Q: The target is a bacterial ABM domain-containing protein: MSPPSPPCYAVIFVSKQSAQKDGYEETAEHMLELAKRQPGFLDVLSVRGENGTGITISYWTDEKAIKAWKDQPEHQQARWQGRTKWYEGYSVQIVKVERAYSL

The starting design is an 83-residue minibinder: GVSAREILRRIEEEARKGPNYSPAKINRIKEEFRKVAEKFSEEELEELRQAVERFLEEAGENPGVAFNLLEDIEEALAEARAR

Backbone model:
Amino acid sequence: MSPPSPPCYAVIFVSKQSAQKDGYEETAEHMLELAKRQPGFLDVLSVRGENGTGITISYWTDEKAIKAWKDQPEHQQARWQGRTKWYEGYSVQIVKVERAYSL
Amino acid sequence: GVSAREILRRIEEEARKGPNYSPAKINRIKEEFRKVAEKFSEEELEELRQAVERFLEEAGENPGVAFNLLEDIEEALAEARAR
């Protein structure tokens, strides 16, 4: 699996899932598909461990693309549901990828 | 530019409207905040955060743009604390 070539930006989303999972998987799948159609989207990787810890890394051409995705109405609603219902906690890091290599 | 006190006043004005708030006005507040957030102290940002959280409690089912503003403030807080 190869990351996008620099320069690019990544959003690292780490979360812990709550016991309230109603609607989560359907919405998460929809958000992934919607993200793929956003201007500036490059790639996404998402995993969730058995203990409920999830890591999603999305890659974007620039910070403007990240901000536009944050402003997207369906994404706004999904993030609100995440904050109030689906996650016990989460963190977001926005990073510039300056160098990359892969096997 | 726009002060933290003025942004706070505008947030509180919309919050008093409850479900009748204007999403367009909140979006304008968000855009103004983004232009000047780096000038604000941690204390000012925390006050703004609390005001938006109070607003979110009253905004109804789909608070969309108000939640975006909250997230912008939280990001600015993290940056202020890192300096």

How does it sit on the target?

A: All structures and outcomes here come from computation, and none from measurement. The binder's fourth helix supplies most of the interface. Its Phe67 lies against target Arg79, Trp80 and Arg83, while binder Pro63 and, from the third helix, Leu56 also rest on Trp80. Binder Asn68 hydrogen bonds to target Asp71, Arg79 and the Lys70 backbone.

Salt bridges surround this core. Binder Lys30 and Arg34 pair with target Asp71, binder Glu53 and Glu74 with target Arg83, and binder Glu71 and Asp72 with target Arg79 and Lys70, respectively. This design is the parent until a candidate scores above it.

Q: What does the binder substitution p.Glu31Arg do?

A: It scores about level with the parent, which stays. Neither side chain at this second-helix position keeps a steady contact with the target.

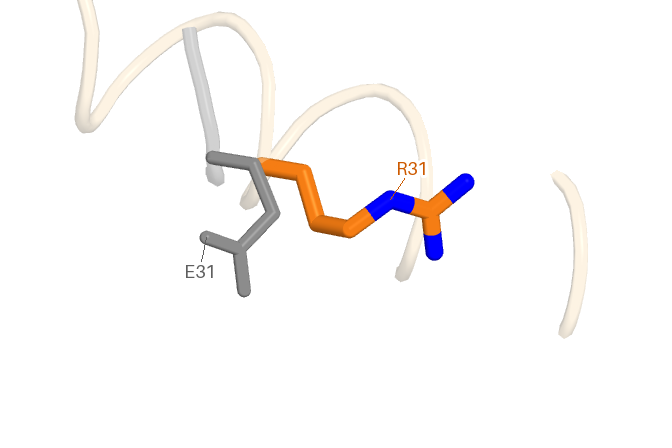
Close-up of p.Glu31Arg, with the old side chain gray and the new orange; target residues, blue in close-ups, are too distant to appear here. Only one of the repeated predictions is pictured each time, with dashes for its possible hydrogen bonds; the text goes by what most predictions agree on, which may be fewer bonds.

Q: What about p.Glu71Asp + p.Glu75Met?

A: Predicted affinity falls. In the fourth helix, binder Glu71 leans on target Lys70 and pairs with Arg79, while binder Glu75 only grazes target Lys70 and Ile94. The shorter aspartate might not reach Arg79, but the candidate has no reliable placement, and either substitution could be responsible.

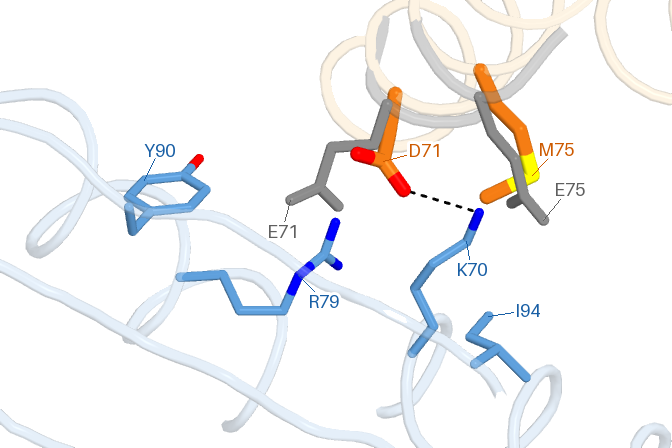
The p.Glu71Asp + p.Glu75Met sites, with target Lys70, Arg79, Tyr90 and Ile94.

Q: How does p.Phe67Glu fare?

A: It scores far below the parent. The ring contacts target Arg79, Trp80 and Arg83, and with glutamate no dependable pose emerges. An acid may look attractive beside arginines, but it probably cannot replace a broad nonpolar surface.

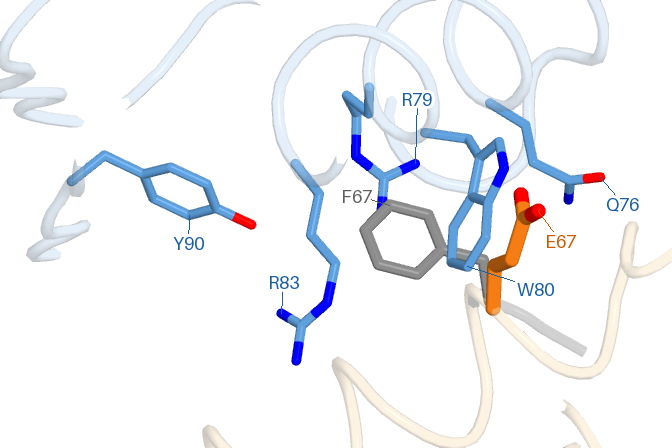
The p.Phe67Glu site beside target Arg79, Trp80 and Arg83.

Q: And p.Pro63Leu + p.Phe67Val?

A: This candidate underperforms in silico. Both original residues touch target Trp80, and the new contacts are uncertain. The replacements are still hydrophobic, which suggests that shape also matters, though their effects cannot be separated.

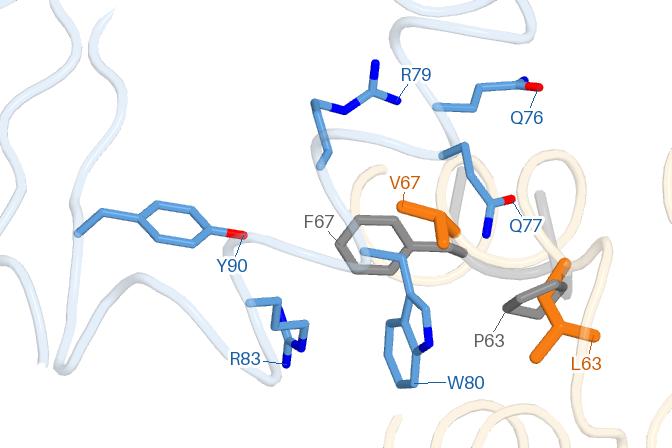
The p.Pro63Leu + p.Phe67Val sites, with target Gln77, Arg79, Trp80 and Arg83.

Q: What happens with p.Glu57Ser + p.Glu75Gln?

A: The modelled interface improves, and this becomes the parent. Ser57, in the third helix, brushes target Trp80 where glutamate had no lasting contact, while Gln75 gives up the faint contacts of Glu75.

Elsewhere, binder Gly64 and Asn68 gain backbone hydrogen bonds to target Gln77 and Gln76, and binder Glu71 trades packing against target Lys70 for a salt bridge with it. Binder Arg34 loses its bridge to target Asp71, and binder Pro63 leaves Trp80. The benefit may come from this resettling, and neither substitution can be credited alone.

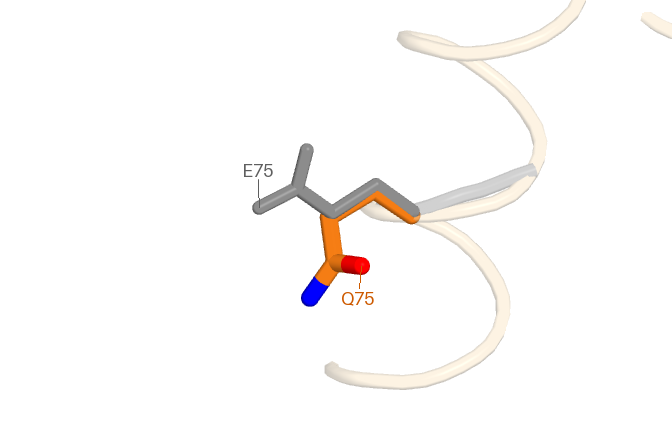
Close-up of p.Glu75Gln, with the old binder laid onto the new pose and no target residue near enough to draw.

Q: What is the effect of p.Arg5Glu?

A: The predicted effect is negative. Neither residue at this first-helix position engages the target. The new backbone bonds to target Gln76 and Gln77 disappear, while binder Pro63 regains target Trp80 and binder Glu71 and Asp72 gain contacts with target Lys70. The contacts do not explain how position 5 causes this.

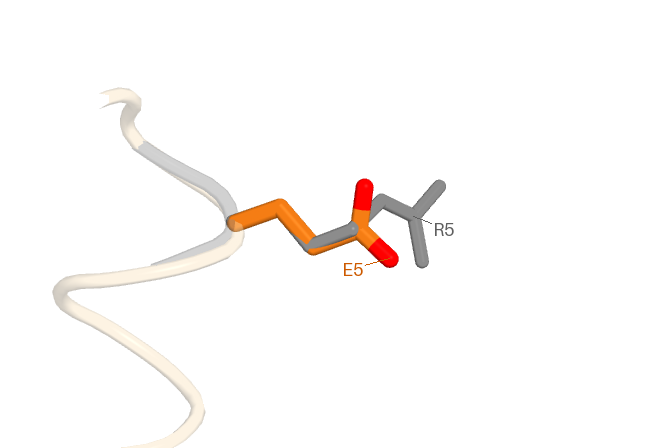
Close-up of p.Arg5Glu, with the old binder superimposed on the new pose and no target residue in range.

Q: And p.Glu31Arg on this parent?

A: It scores below the parent. Position 31 again holds no steady contact before or after. The backbone bonds to target Gln76 and Gln77 are lost, although binder Glu53, Pro63 and Glu71 gain contacts. Since the same substitution is neutral in the starting design, its effect seems indirect and dependent on context.

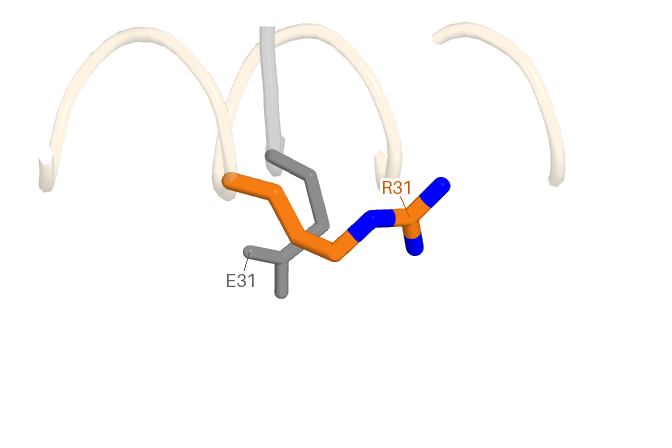
The p.Glu31Arg site, with no target residue close enough to show.

Q: What does p.Gly64Gln do?

A: Predicted affinity rises, and the substitution is carried forward. Glycine at this fourth-helix position offers only a backbone hydrogen bond to target Gln77, whereas glutamine lies against both Gln76 and Gln77. Binder Pro63 returns to target Trp80, and binder Arg34 recovers its bridge to target Asp71 while nearing the like-charged Lys70. The added packing plausibly outweighs the loss of glycine's bond and of some binder Asn68 contacts.

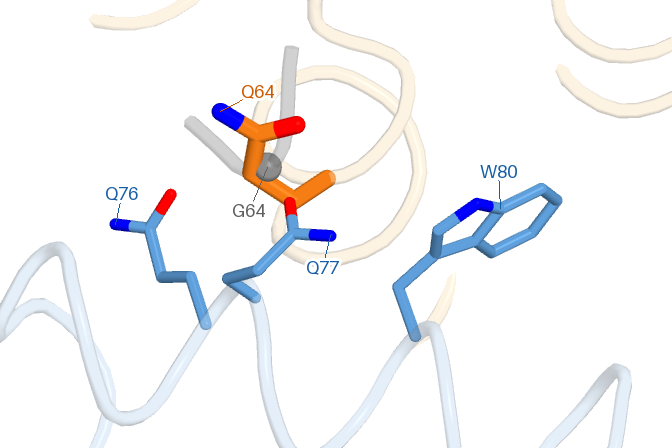
The p.Gly64Gln site, with target Gln76, Gln77 and Trp80.

Q: How about p.Pro63Ala?

A: The modelled interface deteriorates sharply. Proline rests against target Trp80, and the alanine candidate cannot be placed with confidence. Proline's ring may both fit the tryptophan and stiffen this end of the fourth helix.

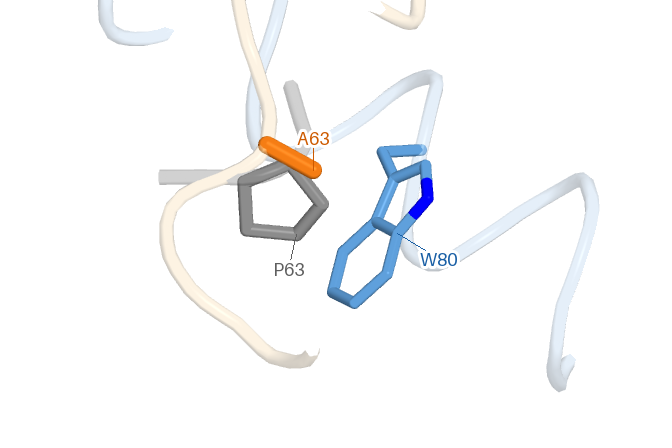
The p.Pro63Ala site next to target Trp80.

Q: And p.Pro63Leu + p.Gln64His?

A: Predicted affinity falls steeply. The parent's residues cover target Trp80, Gln76 and Gln77, and where the replacements sit is unclear. The result fits a need for Pro63 but does not isolate the effect of histidine.

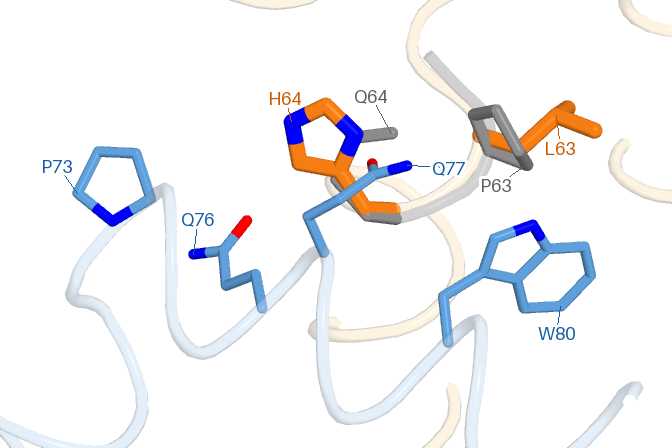
The p.Pro63Leu + p.Gln64His sites, with target Pro73, Gln76, Gln77 and Trp80.

Q: What comes of p.Leu56Phe + p.Glu74Arg?

A: It underperforms badly in silico. In the parent, Leu56 touches target Trp80 and Glu74 pairs with target Arg83. Phenylalanine could crowd the tryptophan, or the new arginine could repel Arg83, but without a trustworthy pose both remain guesses.

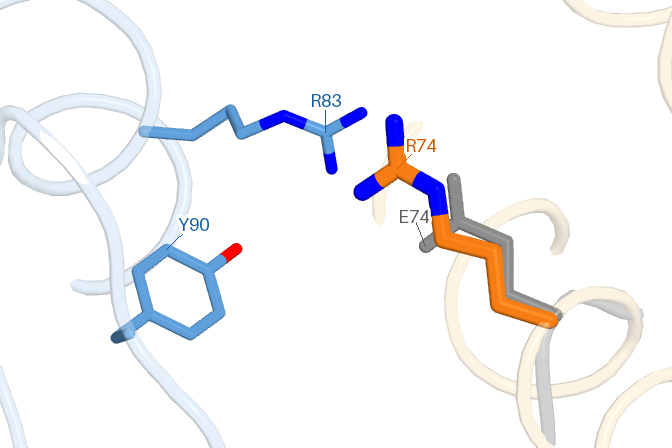
Close-up of p.Glu74Arg with target Arg83 and Tyr90, the candidate laid onto the parent's pose.

Q: How does p.Phe67Tyr + p.Asn68Gly compare?

A: It scores far below the parent, and its placement is unresolved. Tyrosine adds a hydroxyl to the ring that meets target Arg79, Trp80 and Arg83. Glycine removes the side chain that hydrogen bonds to target Lys70, Asp71 and Arg79, and it tends to loosen helices. Either could account for the drop.

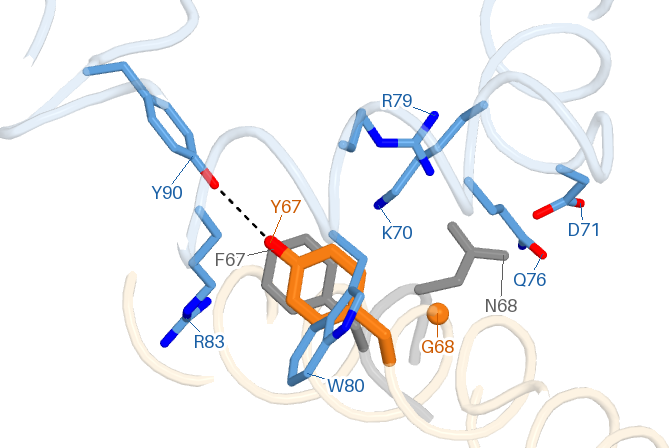
The p.Phe67Tyr + p.Asn68Gly sites, with target Lys70, Asp71, Arg79, Trp80 and Arg83.

Q: What about p.Asn68Tyr?

A: The predicted effect is strongly negative. Asparagine's compact amide can both donate and accept hydrogen bonds, which suits the mixed charges of target Lys70, Asp71 and Arg79. Tyrosine yields no convincing pose and is probably too large for that network.

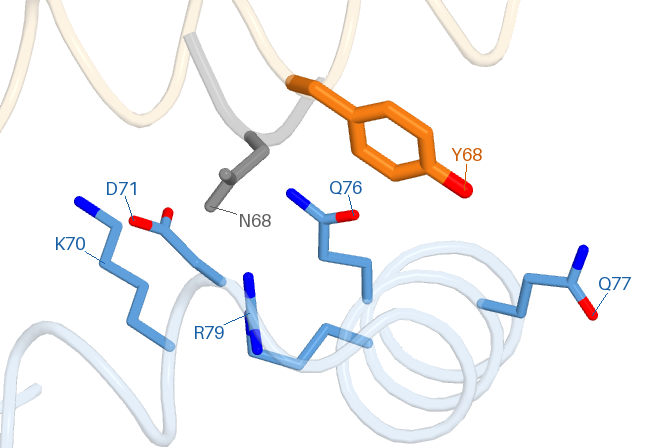
The p.Asn68Tyr site among target Lys70, Asp71, Gln76 and Arg79.

Q: What does p.Phe67Glu do in the current parent?

A: Predicted affinity again falls a long way, leaving no clear docking position. The substitutions adopted so far apparently cannot make up for losing the ring against target Arg79, Trp80 and Arg83.

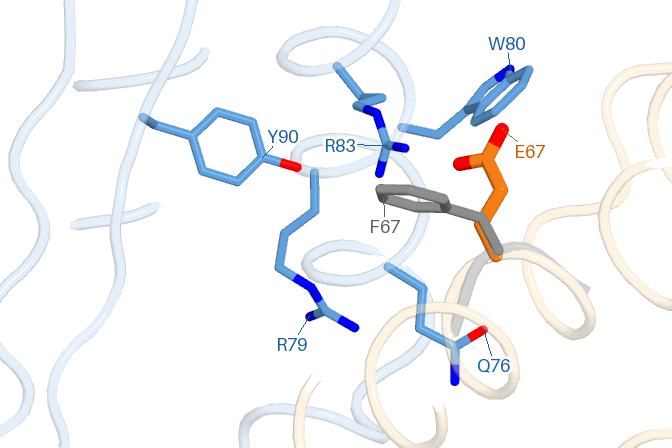
Close-up of p.Phe67Glu with target Arg79, Trp80 and Arg83, the candidate overlaid on the parent's pose.

Q: And p.Gln64Leu + p.Asn68Tyr?

A: The modelled interface deteriorates severely. Both original amides lie against target Gln76, and Asn68 also holds its hydrogen bond network. The new contacts cannot be assigned. Tyr68 alone causes a large drop, so this says little about Leu64.

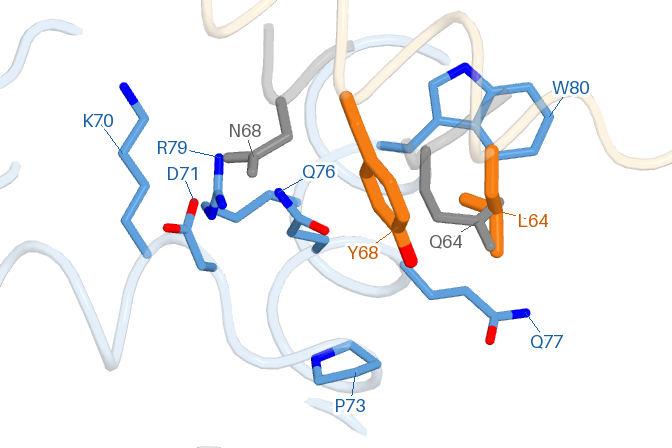
The p.Gln64Leu + p.Asn68Tyr sites, with target Lys70, Asp71, Gln76, Gln77 and Arg79.

Q: What happens with p.Lys30Leu + p.Phe67Glu?

A: The candidate scores far below the parent and lacks a settled pose. Leucine cannot keep the salt bridge from second-helix Lys30 to target Asp71. However, losing the Phe67 ring is enough for a large decline, so the lysine's own importance stays unknown.

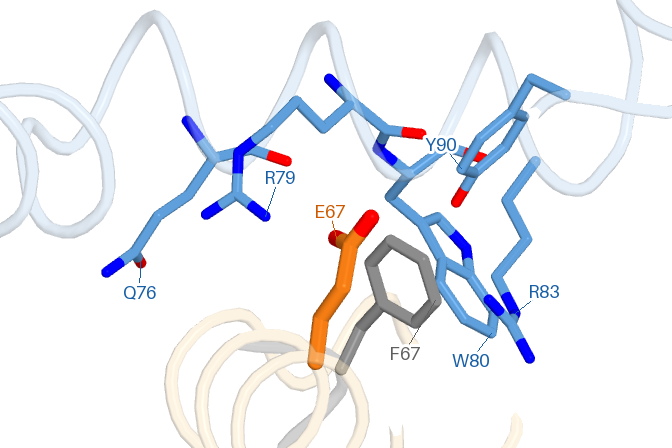
Close-up of p.Phe67Glu with target Gln76, Arg79, Trp80 and Arg83.

Q: How does p.Glu74Tyr fare?

A: It outperforms the parent in silico and replaces it. Glutamate at this fourth-helix position pairs with target Arg83, whereas tyrosine makes no persistent contact. That bridge appears dispensable, but the contacts do not explain the gain.

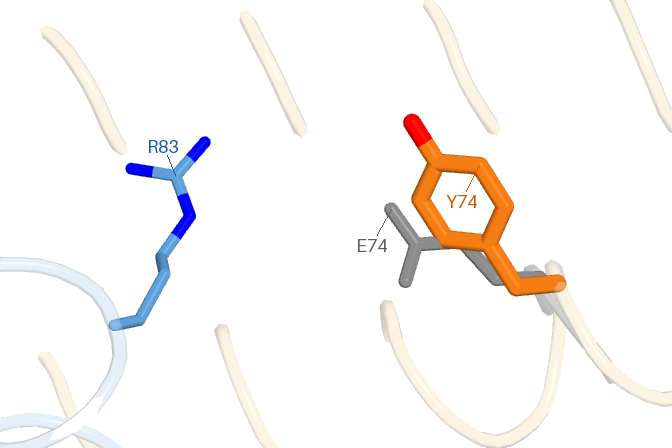
The p.Glu74Tyr site, with target Arg83.

Q: What about p.Asp72Pro?

A: Predicted affinity falls sharply. Aspartate forms a salt bridge with target Lys70, and the proline candidate has no reliable placement. Proline removes the charge and lacks the backbone hydrogen a helix needs, so it may also distort the main binding helix.

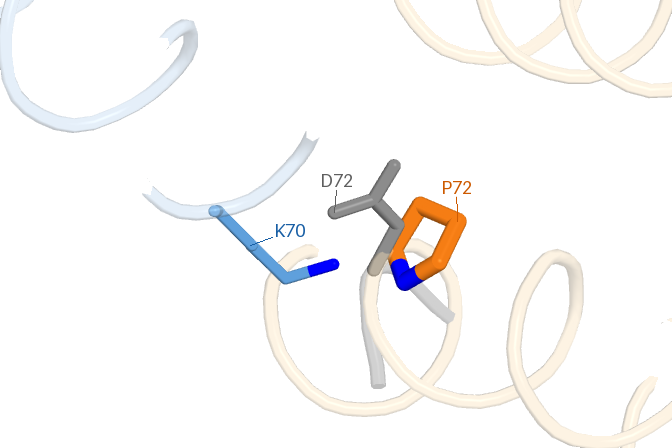
Close-up of p.Asp72Pro with target Lys70, the candidate laid onto the parent's pose.

Q: And p.Leu56Tyr?

A: The predicted effect is large and negative. Leucine sits against target Trp80, while tyrosine's position is uncertain. An aromatic ring may be too bulky here, which would also fit the candidate containing Phe56.

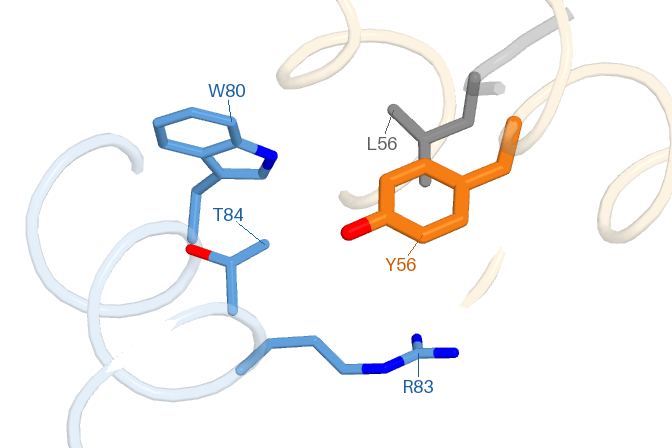
The p.Leu56Tyr site, with target Trp80, Arg83 and Thr84.

Q: Which design comes out best overall?

A: The one carrying p.Glu57Ser + p.Gly64Gln + p.Glu74Tyr + p.Glu75Gln. It scores far above the starting design, and its interface is predicted with confidence.

Its sequence is: GVSAREILRRIEEEARKGPNYSPAKINRIKEEFRKVAEKFSEEELEELRQAVERFLSEAGENPQVAFNLLEDIYQALAEARAR

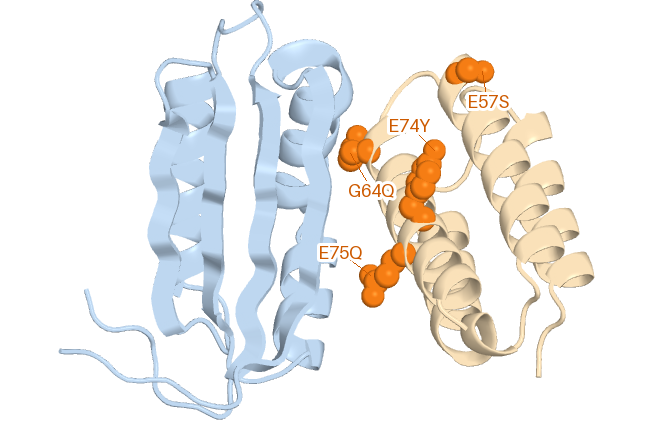
The whole final complex, with the target pale blue, the binder pale orange and side chains that differ from the start as orange spheres.

Q: What does this target want from a binder?

A: The predictions favor a closely fitted nonpolar surface around target Trp80, made of binder Leu56, Pro63 and Phe67. Beside it they favor glutamine over glycine at binder position 64, which in the final design reaches target Gln76, Gln77 and Trp80. Binder position 68 does best with the small amide of asparagine, hydrogen bonded to target Lys70, Asp71 and Arg79.

Around the rim, the favored design pairs binder Lys30 and Arg34 with target Asp71, and sets binder Glu71 and Asp72 against the positive patch of target Lys70 and Arg79, although no candidate cleanly isolates those charges. The predictions also prefer Tyr74, and Ser57 together with Gln75, to the binder's original glutamates, despite little direct contact.

They argue against an acid at binder position 67, aromatic bulk at 56 or 68, replacing Pro63, and putting proline at 72 within the binding helix.